# Changing a minibinder against an archaeal L-threonylcarbamoyladenylate synthase

The starting design is a 63-residue minibinder that meets its target, L-threonylcarbamoyladenylate synthase from a Candidatus Woesearchaeota archaeon, mainly through helices 2 and 3.

Target sequence: MIITKNELWSEKERFAKKVVEGAIFLHPTDTINGLGCNALHDEAVKQLRKIKATPDNPFSVIAPSKDWIKENCVIDEKAEAWLNKLPGPYTLVLKLKNKNAVSKHVNPKDDTIGIRIPNHWISEFVSHIGIPVITTSANVRGHEYNDDLDELHPKIKNGVEFMIYEVRPKGSPSDIVILTEEKPRIIKRSKQK

Starting design: MKKRFKKTFKEVMPYLPDDDPNSRQFKRILKKLYKKGNEELFFAHLKSFIERYKLDQFYKYLA

In silico complex, binder last:
Amino acid sequence: MIITKNELWSEKERFAKKVVEGAIFLHPTDTINGLGCNALHDEAVKQLRKIKATPDNPFSVIAPSKDWIKENCVIDEKAEAWLNKLPGPYTLVLKLKNKNAVSKHVNPKDDTIGIRIPNHWISEFVSHIGIPVITTSANVRGHEYNDDLDELHPKIKNGVEFMIYEVRPKGSPSDIVILTEEKPRIIKRSKQK
Amino acid sequence: MKKRFKKTFKEVMPYLPDDDPNSRQFKRILKKLYKKGNEELFFAHLKSFIERYKLDQFYKYLA
Repeated sequence: MIITKNELWSEKERFAKKVVEGAIFLHPTDTINGLGCNALHDEAVKQLRKIKATPDNPFSVIAPSKDWIKENCVIDEKAEAWLNKLPGPYTLVLKLKNKNAVSKHVNPKDDTIGIRIPNHWISEFVSHIGIPVITTSANVRGHEYNDDLDELHPKIKNGVEFMIYEVRPKGSPSDIVILTEEKPRIIKRSKQK
Repeated sequence: MKKRFKKTFKEVMPYLPDDDPNSRQFKRILKKLYKKGNEELFFAHLKSFIERYKLDQFYKYLA
């Protein structure tokens, strides 16, 4: 099922309920399109891993608020400075202080998490739902991501409950800001290699 | 459904867990949704909470 922003908002509670219940869906961001589900929903997260063919690569999440981030993650002075830059096209890698903040299948490797609040209306939708929502690139392992819905990999097309269509300029993946070390380390992906 | 919604809130909220960060977050969401009269999303979150914490005694409220 392909829907627009206006169609989603006209039935906001219906789609919010689908997300709470573990729906896998494709959504726009301020960078590239994301593939997501309720980050608290163990079976949805495992199914998302099957679709992407990625058994253990960490997923990132769209946080429902900055308060959620502060409640569940270790925030020191450098992390606070970067938190103040959100909403924005950044993925902040933070250490969890609440190990149950998301499903263990979100990052099975360690106690860190990639956090986003996109500068995009999707953040308002996630805030309305009130739970963390996975956001990962819309590709299968070994294939490039594609923002064109007509050119999505069949496993993605067949694995999502709904897709949010939005006409947008082609973007780059977000920059990654690692905040778990003594100094911030930035991995640039925007318009640079 | 207003009657069921009010009854469920009154009977369930005092007995839901709140001794960890996640349970406190779930309860805050449920309170917010009740105050706004958002029955559909309230019951979706209540179901998620009951299932995650395996609170079998509360499944009768999800009918």

Binder helix 2 lies against the target's Trp68, Glu71, Asn72, Asn98 and Asn100. Helix 3 runs along the target helix bearing Glu13, Lys17 and Val20, and reaches the target's Leu40, Ile129 and Ile131.

All structures and binding effects here come from computation, not experiment. Each trial changes one binder residue in the parent, the best design so far, and is judged against that parent.

## Trial 1

The binder's Ser48, in helix 3, grazes the target's Val20. What does Ser48→Thr do?

Prediction: Binding is expected to weaken greatly. Threonine only brushes the target's Val20 and Asn38, so contacts explain little; its branched side chain may fit poorly here.

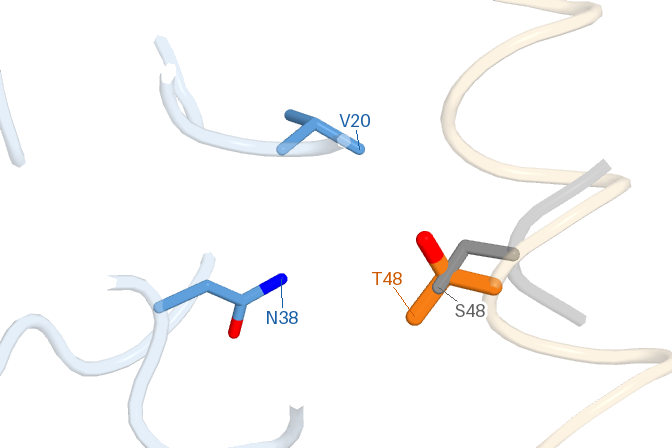
Ser48→Thr near Val20 and Asn38, with the old side chain gray, the new one orange and target residues blue. In every panel, a dashed line is a polar contact in that particular model; the text goes by what most predictions agree on, which may be fewer bonds.

## Trial 2

Leu41, in binder helix 3, rests on the target's Ala16. How does Leu41→Arg fare?

Prediction: The design is far less likely to bind, by the model. Arginine adds a salt bridge to the target's Glu13 and hydrogen bonds to His128 and the Ile129 backbone. These may not repay the cost of putting a charge on a hydrophobic spot.

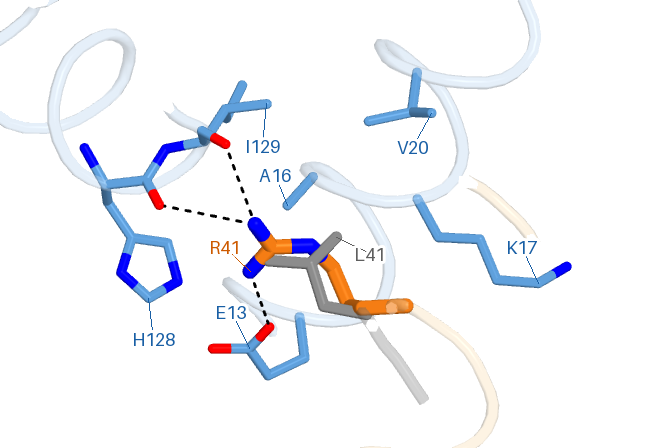
Leu41→Arg among the target's Glu13, Ala16, His128 and Ile129.

## Trial 3

Pro21, in binder helix 2, sits against the target's Asn98. What follows from Pro21→Tyr?

Prediction: The predicted effect is strongly negative. Tyrosine lies on the target's Trp68 and Glu71 instead, while the binder's Asn22 loses hold of Asn98 and Asn100. The large ring probably displaces this end of the helix.

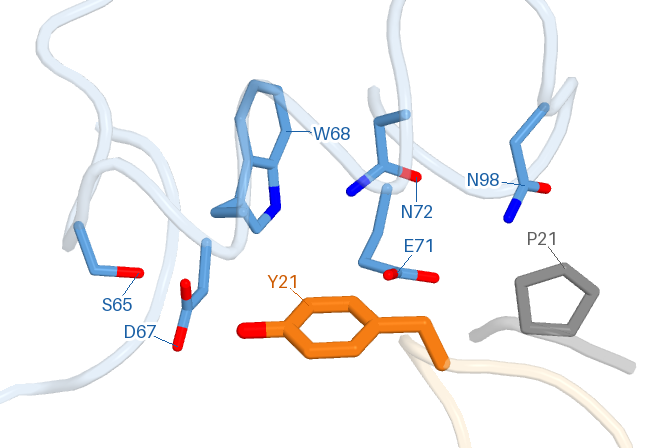
Pro21→Tyr with the target's Trp68, Glu71 and Asn98.

## Trial 4

Asn22, in binder helix 2, hydrogen-bonds to the target's Asn98 and the Asn100 backbone. What about Asn22→Lys?

Prediction: This design is far inferior by the score, and the model cannot place it reliably on the target. Long, charged lysine presumably cannot reproduce the short amide's bonds.

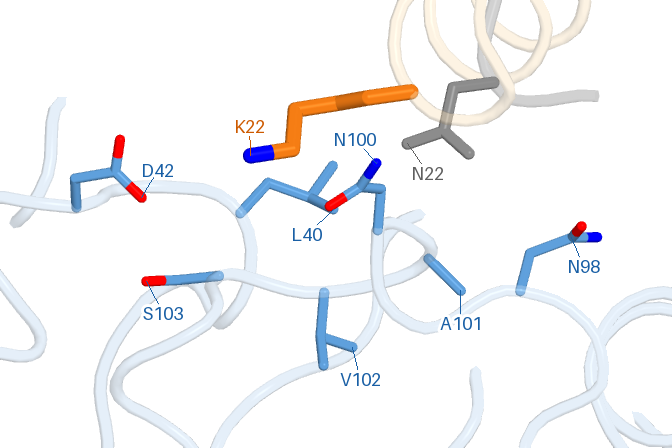
Asn22→Lys beside the target's Asn98, Asn100 and Ala101.

## Trial 5

Binder Ser48 makes only glancing contact with the target's Val20. How does Ser48→Arg compare?

Prediction: The change is predicted to weaken binding sharply, although arginine leans on the target's Val20 and His41. Together with the threonine result, this suggests little room beyond serine.

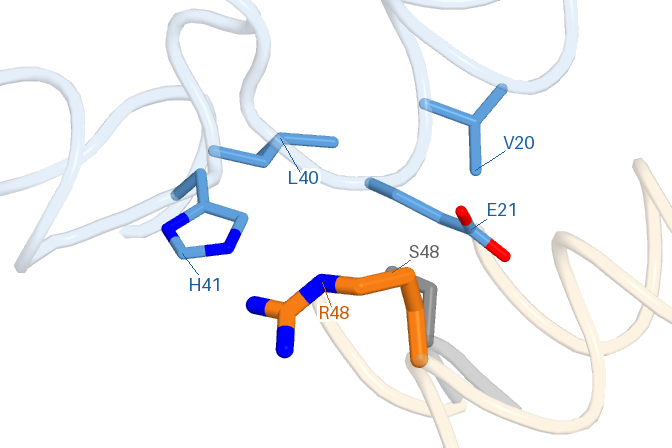
Ser48→Arg near the target's Val20 and His41.

## Trial 6

Phe26, in binder helix 2, just reaches the target's Leu40. What does Phe26→Met do?

Prediction: By the model, the design is less likely to bind. Methionine's contact with Leu40 is equally faint, and a flexible chain may fill this space less well than a ring.

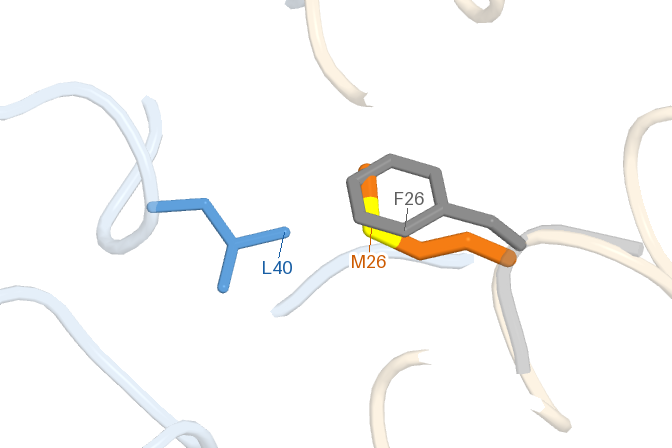
Phe26→Met beside the target's Leu40.

## Trial 7

Arg52, in binder helix 3, rests on the target's Leu40 and hydrogen-bonds to the backbones of Leu40 and Asn100. What happens with Arg52→Gln?

Prediction: The predicted effect is large and negative, with no dependable bound arrangement. Glutamine can form hydrogen bonds, but perhaps not in the geometry that links these target loops.

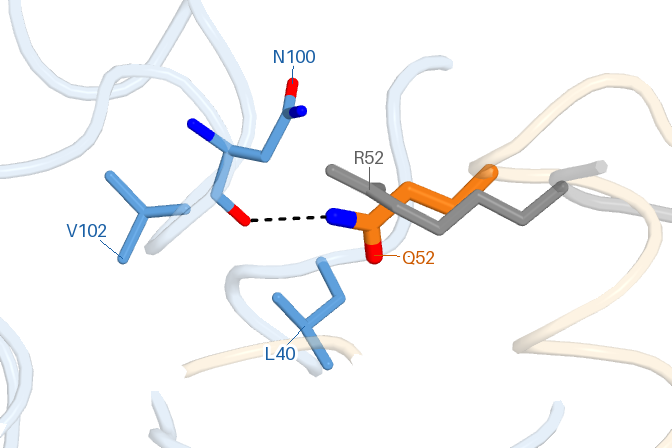
Arg52→Gln with the target's Leu40, Asn100 and Val102.

## Trial 8

Binder Arg52 still links the target's Leu40 and Asn100. How does Arg52→His fare?

Prediction: The change is predicted to strengthen binding, and this design becomes the parent. Histidine keeps both backbone bonds and the Leu40 contact, and adds the target's Val102. A rigid ring may hold this geometry more readily than flexible arginine or glutamine. The binder's Asn22 loses its bond to Asn98, so that bond appears dispensable.

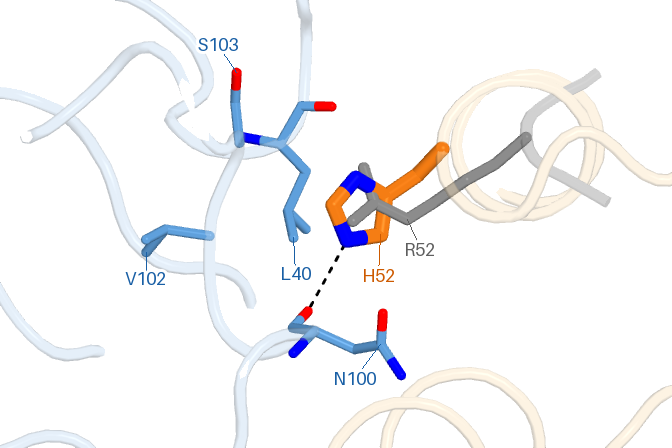
Arg52→His with the target's Leu40, Asn100 and Val102.

## Trial 9

Binder Pro21 now touches the target's Glu71 as well as Asn98. What does Pro21→Val do?

Prediction: By the score, it is far inferior. Valine keeps only Glu71, and the binder's Asp20 no longer rests on Asn98. Proline's backbone constraint may position the start of helix 2.

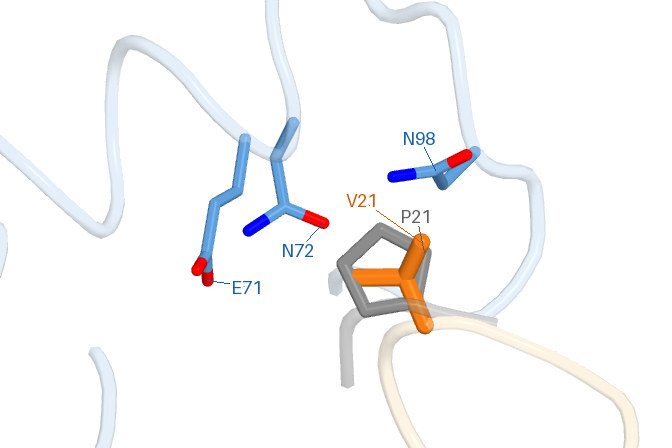
Pro21→Val near the target's Glu71, Asn72 and Asn98.

## Trial 10

With binder Pro21 between the target's Glu71 and Asn98, what follows from Pro21→Leu?

Prediction: Binding is far less likely, by the model, which finds no convincing complex. As with tyrosine and valine, a hydrophobic side chain seems no substitute for proline's shape.

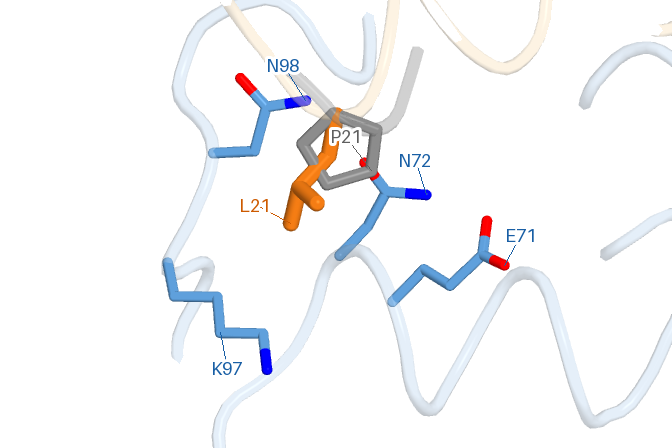
Pro21→Leu near the target's Glu71, Lys97 and Asn98.

## Trial 11

Glu40, in binder helix 3, lies against the target's Lys17. How does Glu40→Thr compare?

Prediction: A large weakening of binding is predicted. Threonine still touches Lys17, but the binder's His45 loses its packing on the target's Ile129. Removing negative charge near the lysine may matter, as may threonine's lower helix propensity.

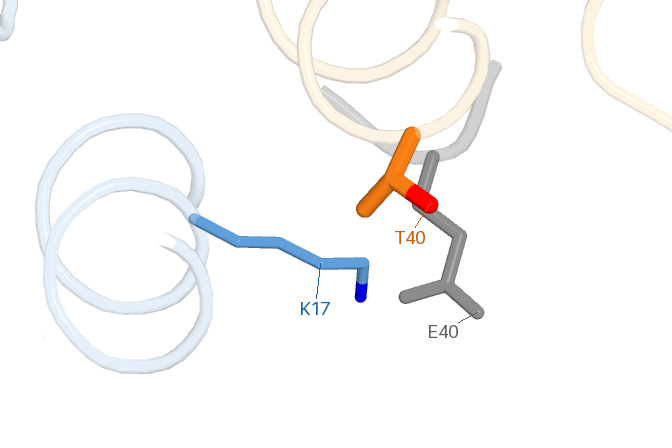
Glu40→Thr beside the target's Lys17.

## Trial 12

Glu51, in binder helix 3, has no lasting contact with the target. What does Glu51→Asn do?

Prediction: The predicted effect is about neutral, and the parent stays. Asparagine does not engage the target either, which probably explains the tolerance.

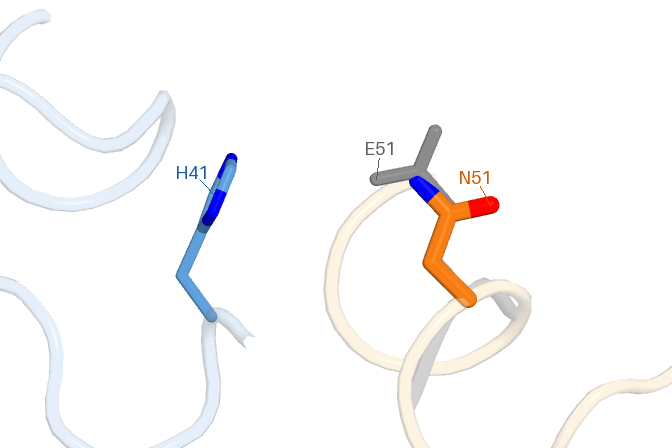
Glu51→Asn with the target's His41.

## Trial 13

In this parent, binder Phe26 rests on the target's Leu40. What about Phe26→Trp?

Prediction: The design is superior by the score and becomes the parent, retaining His52. Tryptophan reaches the target's Ile131 as well as Leu40, and the binder's Gln25 gains hydrogen bonds to Glu71 and Asn72, though Arg28 loses its salt bridge to Glu71. The broader ring likely covers this hydrophobic patch better than phenylalanine or methionine.

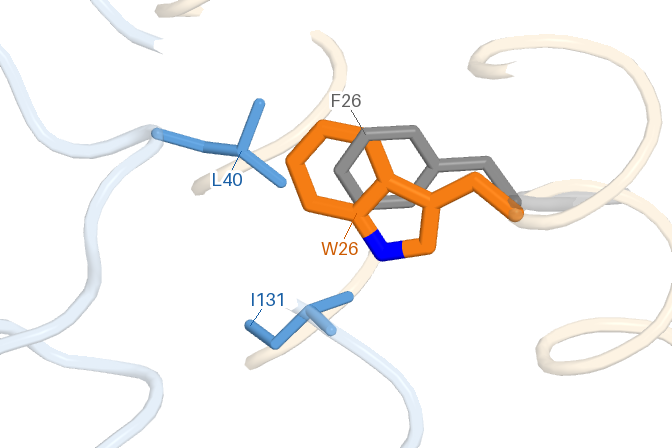
Phe26→Trp with the target's Leu40 and Ile131.

## Trial 14

Pro14, in binder helix 1, makes no steady target contact. What happens with Pro14→Ala?

Prediction: The predicted effect is strongly negative. Alanine makes no steady contact either, but the binder's Asp20 loses its bonds to the target's Asn98 and Asn100. Proline may act indirectly, shaping the loop that carries Asp20.

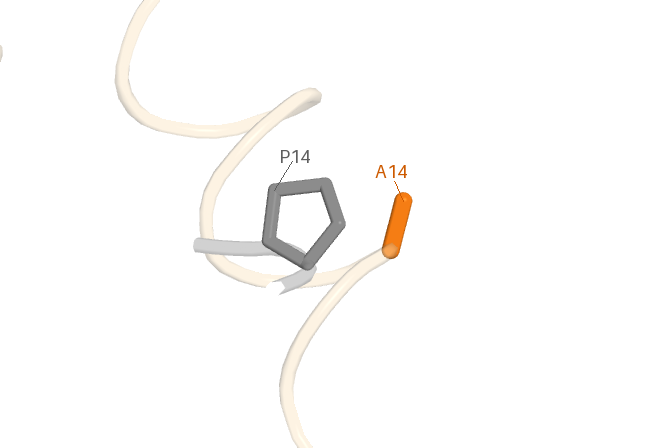
Pro14→Ala, with no target residue close enough to draw.

## Trial 15

Binder Pro21 still touches the target's Glu71 and Asn98. How does Pro21→Val fare with Trp26 present?

Prediction: It is predicted to weaken binding. Valine again keeps only Glu71, and the binder's Asp20 lets go of Asn98, supporting a positioning role for proline.

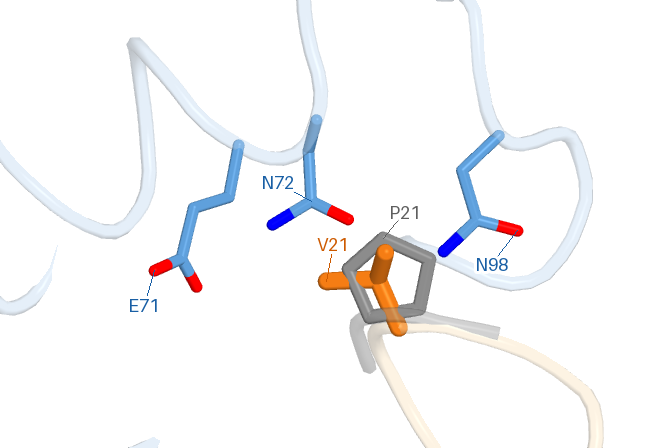
Pro21→Val with the target's Glu71, Asn72 and Asn98.

## Trial 16

His45, in binder helix 3, nestles against the target's Val20, Ile129 and Ile131. What does His45→Met do?

Prediction: The design is much less likely to bind, by the model. Methionine misses Ile129, and the binder's Gln25 loses its bonds to the target's Glu71 and Asn72. The ring's shape may matter more than hydrophobicity.

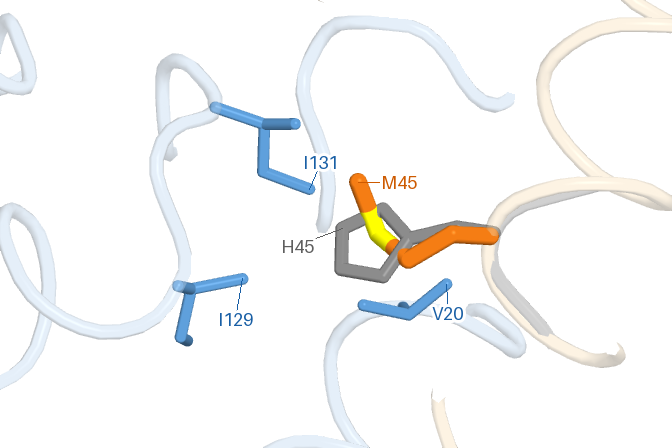
His45→Met among the target's Val20, Ile129 and Ile131.

## Trial 17

Ala44, in binder helix 3, faces the target's Val20 and Glu21. What follows from Ala44→Val?

Prediction: The result is inferior by the score. Valine adds contact with the target's Lys17, but the binder's Glu40 loses its own. The branched side chain probably crowds closely set helices.

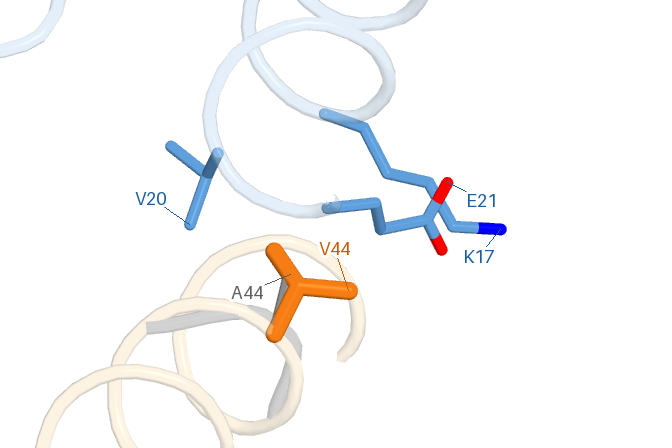
Ala44→Val with the target's Lys17, Val20 and Glu21.

## The resulting design

The best design carries Phe26→Trp + Arg52→His. It is more likely to bind than the start, by the model, and its interface is predicted with confidence.

Final sequence: MKKRFKKTFKEVMPYLPDDDPNSRQWKRILKKLYKKGNEELFFAHLKSFIEHYKLDQFYKYLA

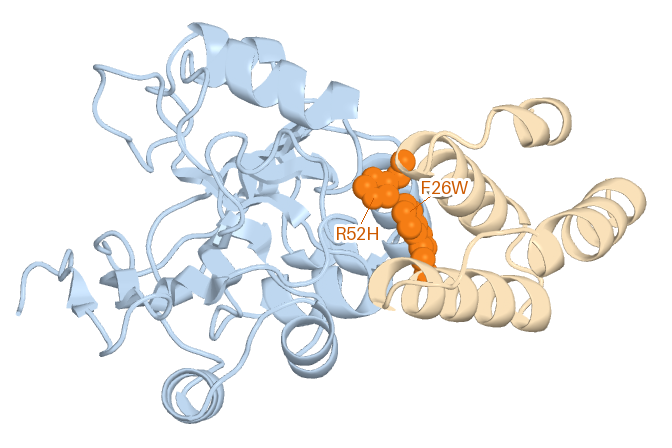
The final complex, with the target pale blue, the binder pale orange and the changed side chains as orange spheres.

## What this target wants

The predictions favor rings at the center of the binder's interface: tryptophan at 26 over the target's Leu40 and Ile131, His45 against Val20, Ile129 and Ile131, and histidine at 52 bonding to the Leu40 and Asn100 backbones.

At the target's Asn98–Asn100 loop, they favor keeping the binder's short polar Asp20 and Asn22, apparently positioned by Pro21 and the more distant Pro14. Along helix 3, they favor acidic Glu40 near the target's Lys17, hydrophobic Leu41 on Ala16, and small residues at 44 and 48; Ser48 ends up hydrogen-bonded to the target's Asn38. Binder position 51 tolerates asparagine.

The predictions argue against replacing either of those prolines, swapping interface rings for methionine, enlarging the small residues, or introducing long positive side chains at 22, 41 or 48, even where that adds contacts.